The surface this binder covers is a mostly greasy stretch of helix lying beside the edge of a strand, with a few polar side chains around it. It belongs to a CheY-like receiver (REC) domain from Algoriphagus, and the binder is a nanobody. Everything below, structures and outcomes alike, is computed; nothing has been tested at the bench.

Target: MQILLIEDDLLEQARFSQTLALLHFEIIIIHAEDGQEALDILTTAKTLPNLILLDLNMPRLNGIEFLKKIRTMPNLKLIPVVVFSTSTNLSDINSCYELGIASFIQKPFDHKLYKETVKSLINYWSIRTLHTITPK
Starting nanobody: QVQLVESGGGLVQPGGSLRLSCAASGFTFSDYVMYWVRQAPGKGPEWLSHMKPDGNSKKYTDSVKGRFTISRDNAKNTLYLQMNSLKPDDTAVYYCVAFLPGIGSKIYWGQGTQVTVSS

Predicted complex (target, then binder):
């Protein structure tokens, strides 16, 4: 399984990678620091990720702007997106669901809950049927 | 073989100072983002500070900002943490962590050095 992690904070990128290592998951992680880098990766990749894990707070192309762009792109619009963010803003949550995210998960501050949340997320998406069709 | 070896820990009184070092080998140190992480007994890891490969971009968690200073010497493959105004709450094992982001990312941990702040 291949995950595109869109996260501008290098601490958060490292924390996620370490959590996967501790859980012994065989997951290929691709990191992007912002929405524009993520779009560049997605538009040039030969193999698309099975899941996009998105933080909303980014300095350039923010998470909602990124979502808007990929939802207009026929080959990218069906990739499931899970928002993984510290935000609890109801307006952001509603906007993301209107843009067709699969789930909005608040990033836990507690280290044990963070590890369990990542474990649950990976276990769920690892058993899902992959979807790679070109949308109409 | 990748190695990260921390040193400079020990027992210190509140208000004191320590300088931690992390000697790196077995990888291209200058390509990696470097981190200091601590873990107190019965608590989860706390990611304190990191520094990009260029040595100019650095960040700190609020609990240590203004008291701790991260630095790196790419010529010596060494990471440093200067810890000032130490508090009993700073008592923990301190780890050096190396992270290479991107496709095929890599993360390595040292074995840690104990810091004890006690009167």
């Amino acid at each position: 399984m291949q995950i595109l992690l869109i996260e501008d904070d290098l601490l958060e990128q490292a924390r996620f990678s370490q959590t996967l290592a501790l859980l012994h998951f065989e997951i290929i992680i691709i990191h992007a620091e912002d929405g524009q880098e993520a779009l560049d990766i997605l538009t040039t990749a030969k193999t698309l990720p099975n899941l996009i894990l998105l933080d909303l707070n980014m300095p350039r192309l923010n998470g909602i702007e990124f979502l808007k762009k990929i939802r207009t792109m026929p080959n990218l619009k069906l990739i499931p997106v899970v928002v993984f963010s510290t935000s609890t803003n109801l307006s952001d949550i509603n906007s993301c669901y209107e843009l067709g995210i699969a789930s909005f998960i608040q990033k836990p501050f507690d280290h044990k809950l963070y590890k369990e949340t990542v474990k649950s997320l990976i276990n769920y998406w690892s058993i899902r049927t992959l979807h790679t069709i070109t949308p109409k | 073989q990748v190695q990260l070896v921390e040193s400079g820990g020990g027992l210190v009184q509140p208000g004191g100072s320590l300088r931690l070092s992390c000697a790196a080998s077995g990888f291209t140190f200058s390509d990696y983002v470097m981190y200091w992480v601590r873990q107190a007994p019965g608590k989860g890891p706390e990611w304190l500070s990191h520094m990009k490969p260029d040595g100019n971009s650095k960040k700190y968690t609020d609990s240590v900002k203004g008291r701790f200073t991260i630095s790196r010497d790419n010529a010596k493959n060494t990471l440093y943490l200067q810890m000032n105004s130490l508090k009993p709450d700073d008592t923990a094992v301190y780890y050096c962590v190396a992270f290479l982001p991107g496709i095929g990312s890599k993360i390595y941990w040292g074995q840690g050095t104990q810091v004890t702040v006690s009167s």

Numbering runs sequentially along each chain, so it isn't a standard antibody scheme. On the target, L10, L11, Q13, A14, S17 and Q18 supply the helical part, and I30 and H31 the strand part. In the starting nanobody, Y35 hydrogen-bonds to the backbone of L10 and packs against L10 and A14. V33, H50 and K52 also sit on L10. W47 covers L11, A14 and Q18, while W109 packs on and hydrogen-bonds to Q18. In CDR3, F99 spans Q13, A14, S17 and H31, P101 touches H31, I103 meets I30, and I107 covers A14 and Q18. Framework P45 rests on H111. This is the first baseline.

The first mutant is Y35R/P101A/I107L. It alters the tyrosine on L10 and A14, the proline on H31 and the isoleucine on A14 and Q18. It is predicted to behave as a compromised binder, so the baseline stays. The model can't place any of the three new side chains reliably. A likely factor is R35, which puts a charge where an aromatic ring sat on greasy residues.

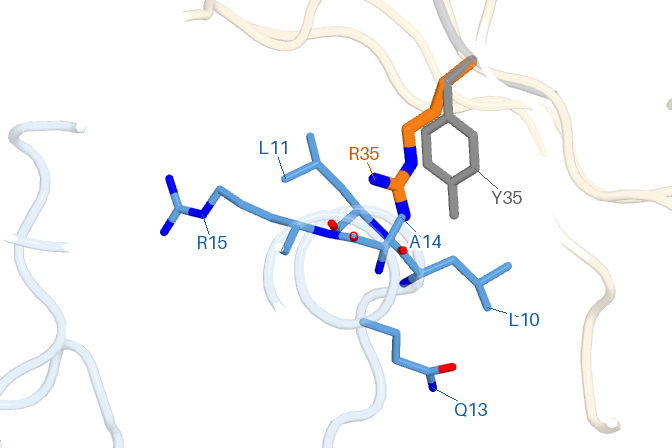
Y35R modelled on the earlier design's pose, with the old side chain gray, the new one orange and target residues L10, L11, Q13, A14 and R15 blue. Dashes in these pictures mark polar contacts in a single prediction; the text goes by what most predictions agree on, which may be fewer bonds.

Next is H50R/P101L. H50 (CDR2) packs on L10 and P101 (CDR3) on H31. Next to the baseline, this mutant is predicted to bind the target worse, and it is dropped. Neither new side chain gets a trustworthy position. Perhaps the long, charged arginine is a poor match for the space over L10, though P101L could share the blame.

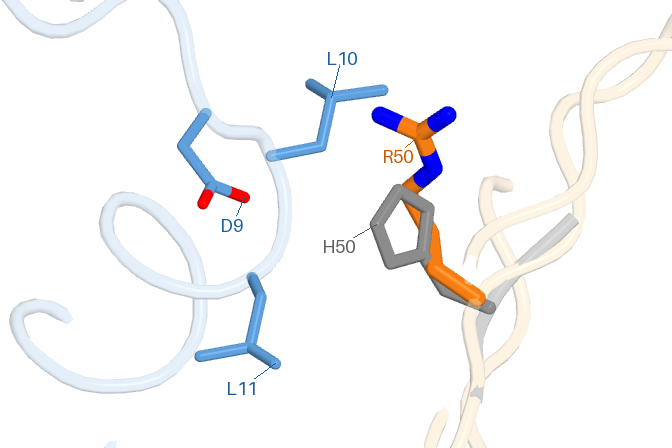
H50R modelled on the earlier design's pose, near target residues D9, L10 and L11.

Y35R/F99K/G102K brings in three positive charges. Y35 and F99 have the contacts described above, and G102 only grazes I29, I30 and H31. Bottom line on Y35R/F99K/G102K: poorer predicted binding, and the baseline holds. None of the new side chains has a dependable pose. Replacing two aromatic rings at once probably costs a good deal of nonpolar contact.

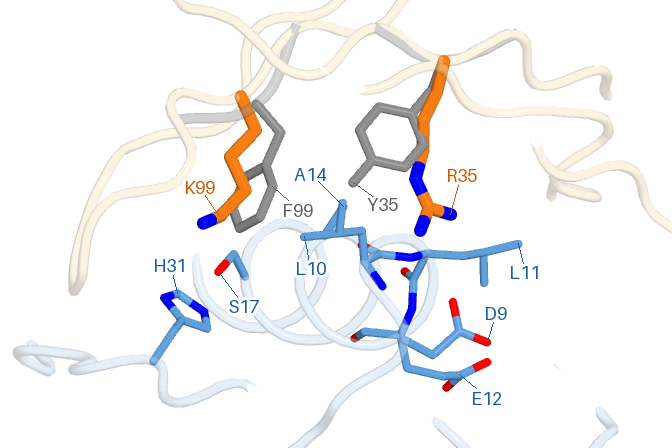
Y35R and F99K modelled on the earlier design's pose, with target residues including L10, L11, A14, S17 and H31.

F99L/I107L stays hydrophobic. F99 reaches across Q13, A14, S17 and H31; I107 packs on A14 and Q18. The mutant is modelled as a compromised binder and isn't carried forward. The positions of L99 and L107 are both uncertain. Leucine is smaller than phenylalanine and has no ring, so L99 may cover less of that span.

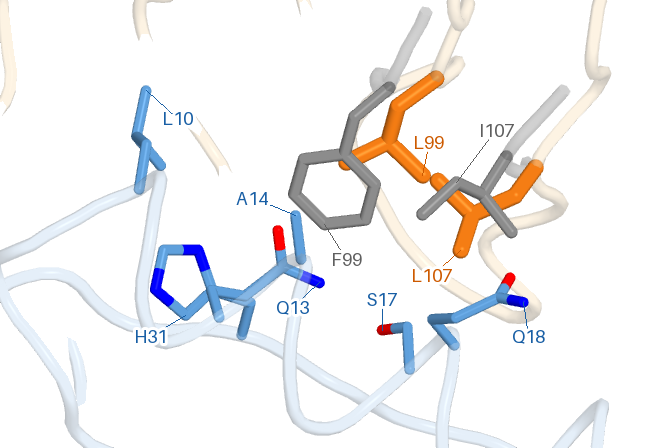
F99L and I107L beside target residues L10, Q13, A14, S17, Q18 and H31.

F99L/G102V/I103T changes the same phenylalanine, the glycine skimming the strand, and the isoleucine packed on I30. Next to the baseline, it is expected to bind the target worse, so the baseline is unchanged. No new side chain is placed with confidence. I103T swaps a greasy group for a smaller, more polar one against I30, which plausibly hurts, but the three effects can't be separated.

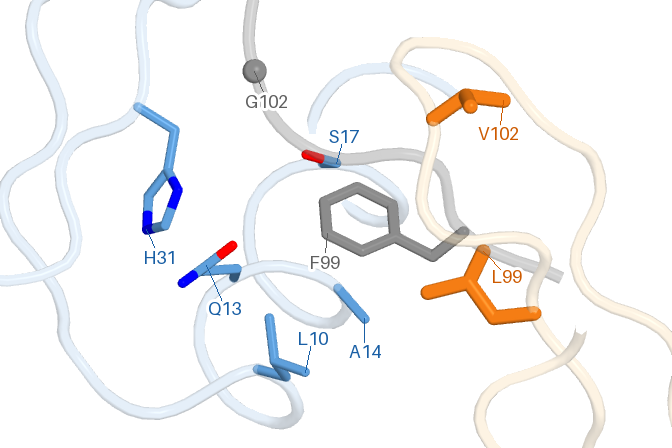
F99L and G102V beside target residues L10, Q13, A14, S17 and H31.

Y35L/I107T removes the tyrosine that bonds to the L10 backbone and packs on L10 and A14, plus the isoleucine on A14 and Q18. Bottom line on Y35L/I107T: poorer binding, by prediction, and the baseline stays. Both replacements lack a reliable pose. L35 is greasy but has no hydroxyl, so it can't make the tyrosine's side-chain hydrogen bond; that may be part of the loss.

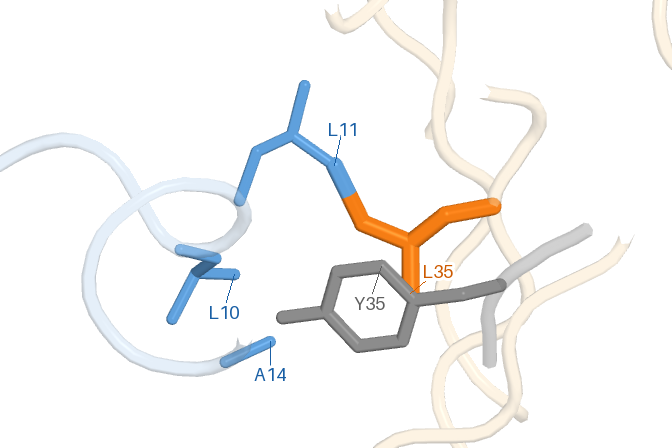
Y35L beside target residues L10, L11 and A14.

H50K/S105T pairs the histidine on L10 with a CDR3 serine that makes only slight contact with S17 and H31. The model has this mutant behaving as a compromised binder, and it is set aside. K50 and T105 are both poorly defined. As with arginine, a long charged chain at position 50 may suit L10 badly, but S105T hasn't been tried alone.

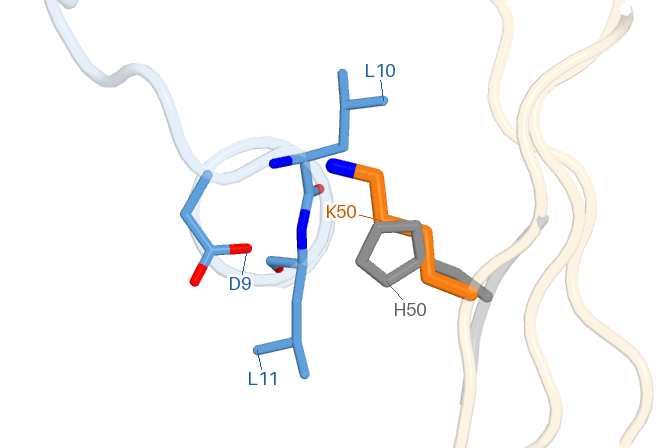
H50K modelled on the earlier design's pose, near target residues D9, L10 and L11.

K52L/G102W replaces the lysine packed on L10 and the glycine near I29, I30 and H31. Next to the baseline, the mutant is predicted to bind the target less well, and the baseline remains. Neither L52 nor W102 settles into a confident position. Tryptophan is a huge step up from glycine, so crowding near the strand is a reasonable guess.

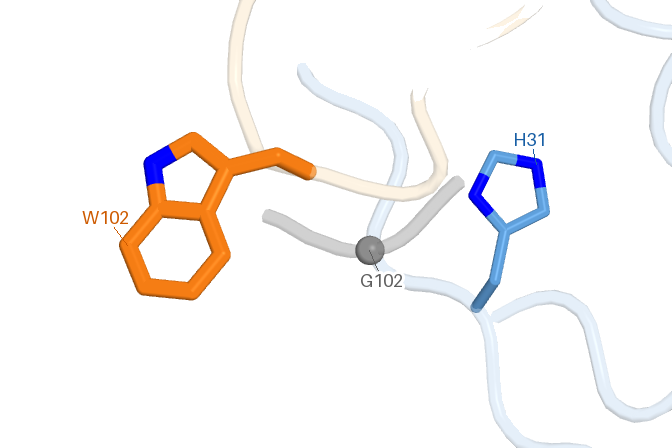
G102W modelled on the earlier design's pose, near target residue H31.

Y35E/K52T/I107M hits the tyrosine on L10 and A14, the lysine on L10 and the isoleucine on A14 and Q18. Bottom line on Y35E/K52T/I107M: binding is predicted to be poorer, with no change of baseline. All three new side chains are without a dependable pose. An acidic group facing L10 and A14 is probably unwelcome, whatever the other two mutations add.

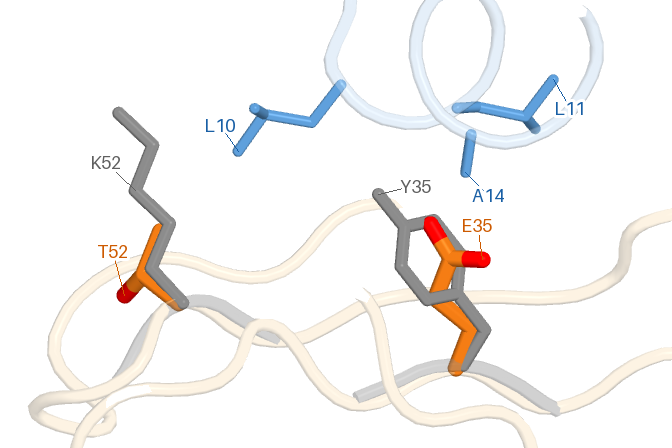
Y35E and K52T modelled on the earlier design's pose, near target residues L10, L11 and A14.

F99H/I107L keeps a ring at position 99, where F99 covers Q13, A14, S17 and H31, and again alters the isoleucine on A14 and Q18. The mutant is computed to be a compromised binder and goes no further. H99 and L107 can't be placed reliably, and the contacts don't say which mutation matters more.

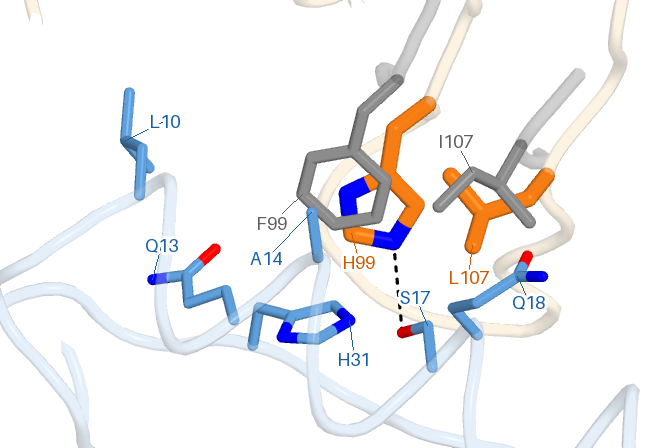
F99H and I107L beside target residues L10, Q13, A14, S17, Q18 and H31.

V33F/Y35K/I107Q changes the valine on L10, the tyrosine on L10 and A14, and the isoleucine on A14 and Q18. Next to the baseline, it is modelled as binding the target worse, so it is discarded. No new side chain has a confident pose. K35 and Q107 both put polar groups against largely nonpolar contacts, a plausible cost.

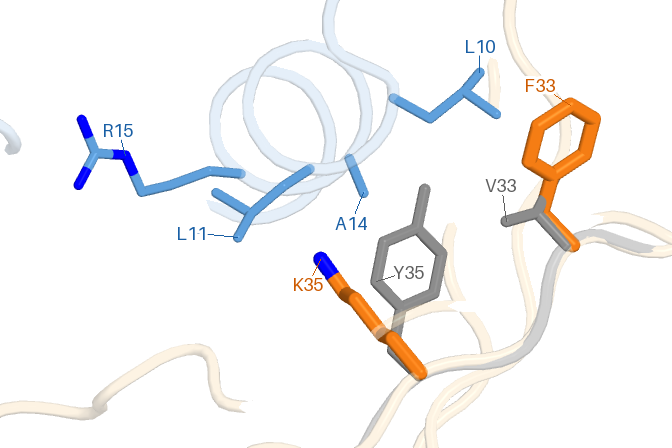
V33F and Y35K modelled on the earlier design's pose, near target residues L10, L11, A14 and R15.

G102I/I103K works on the strand side: G102 skims I29, I30 and H31, and I103 packs on I30. Bottom line on G102I/I103K: poorer binding is expected, and the baseline stands. Neither new side chain is well placed. A charged lysine facing I30 is a likely problem, with added bulk at 102 a possible second one.

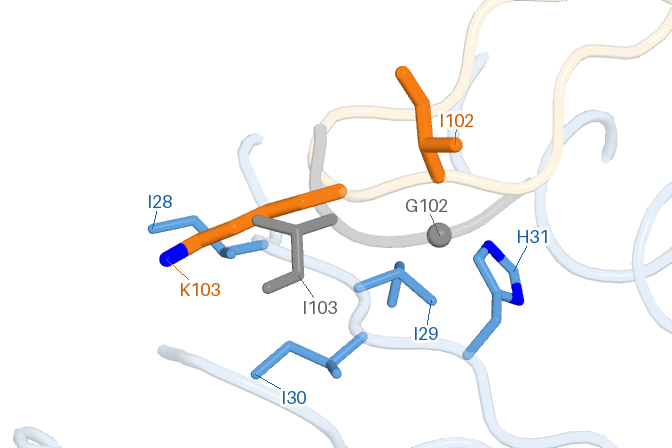
G102I and I103K beside target residues I28, I29, I30 and H31.

N56D/L100K/G104S mostly avoids the contact surface. N56 (CDR2) and L100 (CDR3) have no steady target contact, and G104 just brushes I29. This mutant is predicted to behave as an improved binder and becomes the new baseline. D56, K100 and S104 make no steady contact with the target either, so the contacts don't explain the gain.

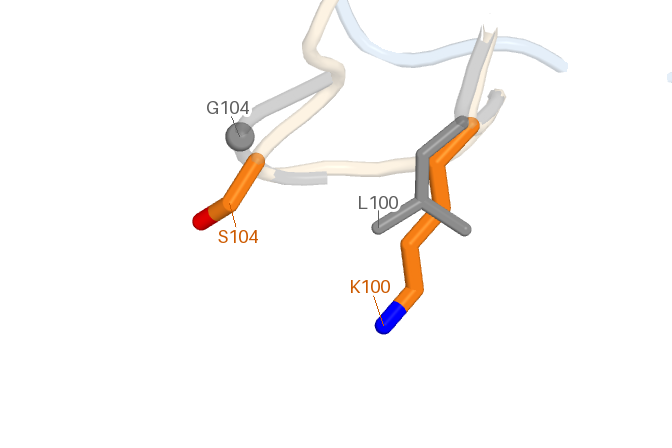
L100K and G104S, with no target residue close enough to be drawn.

H50G/F99R starts from that new baseline. There, H50 lightly touches L10 and L11, and F99 packs on Q13, A14 and H31. Next to the baseline, the mutant is predicted to bind the target better, and it takes over. G50 keeps the light touch on L10 and L11, while R99 gives up the packing for a hydrogen bond to Q13. Elsewhere, Y35 now packs on L11, K52 forms a salt bridge with E33, and K59 packs on D9. One inference is that extra polar and charged pairing outweighs the lost aromatic contact; the pair isn't split, so neither mutation gets sole credit.

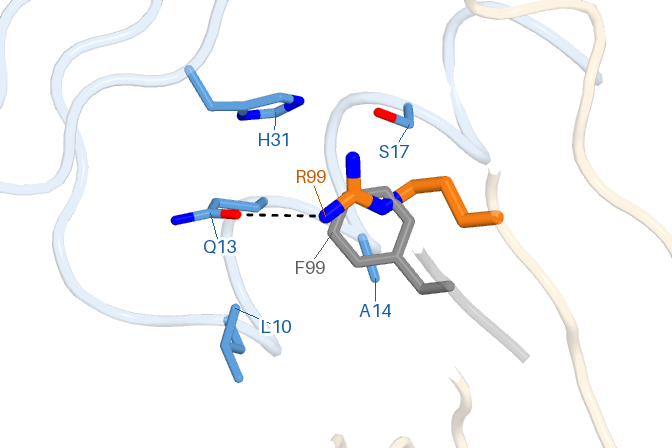
F99R beside target residues L10, Q13, A14, S17 and H31.

P101L/G102D builds on that. In the current baseline P101 has no steady target contact, and G102 brushes I29. Bottom line on P101L/G102D: improved binding, as predicted, and a new baseline. L101 lightly touches H31, and D102 forms a backbone-to-backbone hydrogen bond with H31. Nearby, S104 gains a backbone-to-backbone hydrogen bond with I29 and a further hydrogen bond to H31, and S105 packs on I28. The likely reason is this added hydrogen bonding along the strand, though which mutation prompts it is unclear.

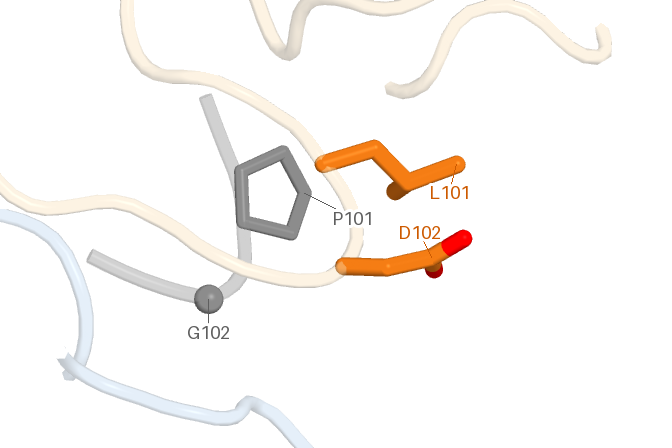
P101L and G102D, with the old binder laid onto the new pose and no target residue close enough to be drawn.

That last mutant is the best overall, and is predicted to be far better than the starting nanobody. It carries N56D, L100K, G104S, H50G, F99R, P101L and G102D.

Final nanobody: QVQLVESGGGLVQPGGSLRLSCAASGFTFSDYVMYWVRQAPGKGPEWLSGMKPDGDSKKYTDSVKGRFTISRDNAKNTLYLQMNSLKPDDTAVYYCVARKLDISSKIYWGQGTQVTVSS

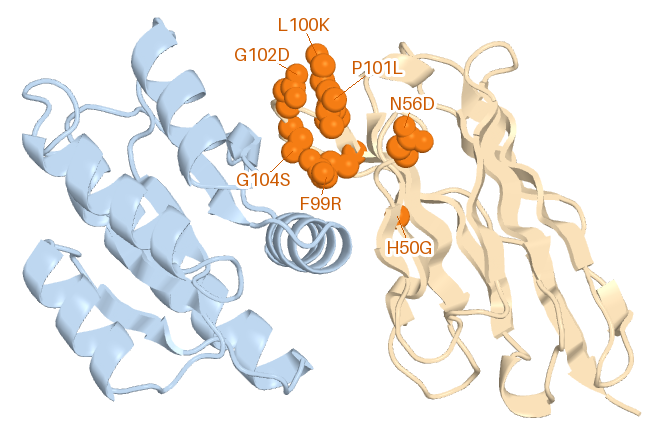
The whole final complex, with the target pale blue, the binder pale orange and the side chains that differ from the start shown as orange spheres.

So what does this target want from a binder? Over the helix, the predictions favor keeping Y35, which packs on L10, L11 and A14 and bonds to the L10 backbone. Arginine, lysine, glutamate and leucine all appear there only in losing mutants, though always with other mutations. W47 (on A14 and Q18) and W109 (on Q18) supply aromatic surface and were never varied. I107 still packs on Q18, and no replacement there helped, again always in company.

At the acidic rim, lysines look useful: in the final model K52 pairs with E33 and K59 with D9. At position 50, small glycine appears in a winner, while arginine and lysine appear in losers. At 99, arginine bonds to Q13 and H31 in the final model; lysine, leucine and histidine did not pay off in the combinations tried.

Along the strand, the predictions favor a greasy I103 against I30, and a CDR3 stretch through D102 and S104 that hydrogen-bonds with H31 and I29. Avoid lysine or large hydrophobic groups at 102, and threonine or lysine at 103, with the caveat that none was tested alone. Context matters too: P101L sits in one losing mutant and one winning one, so judge a mutation together with its partners and its baseline.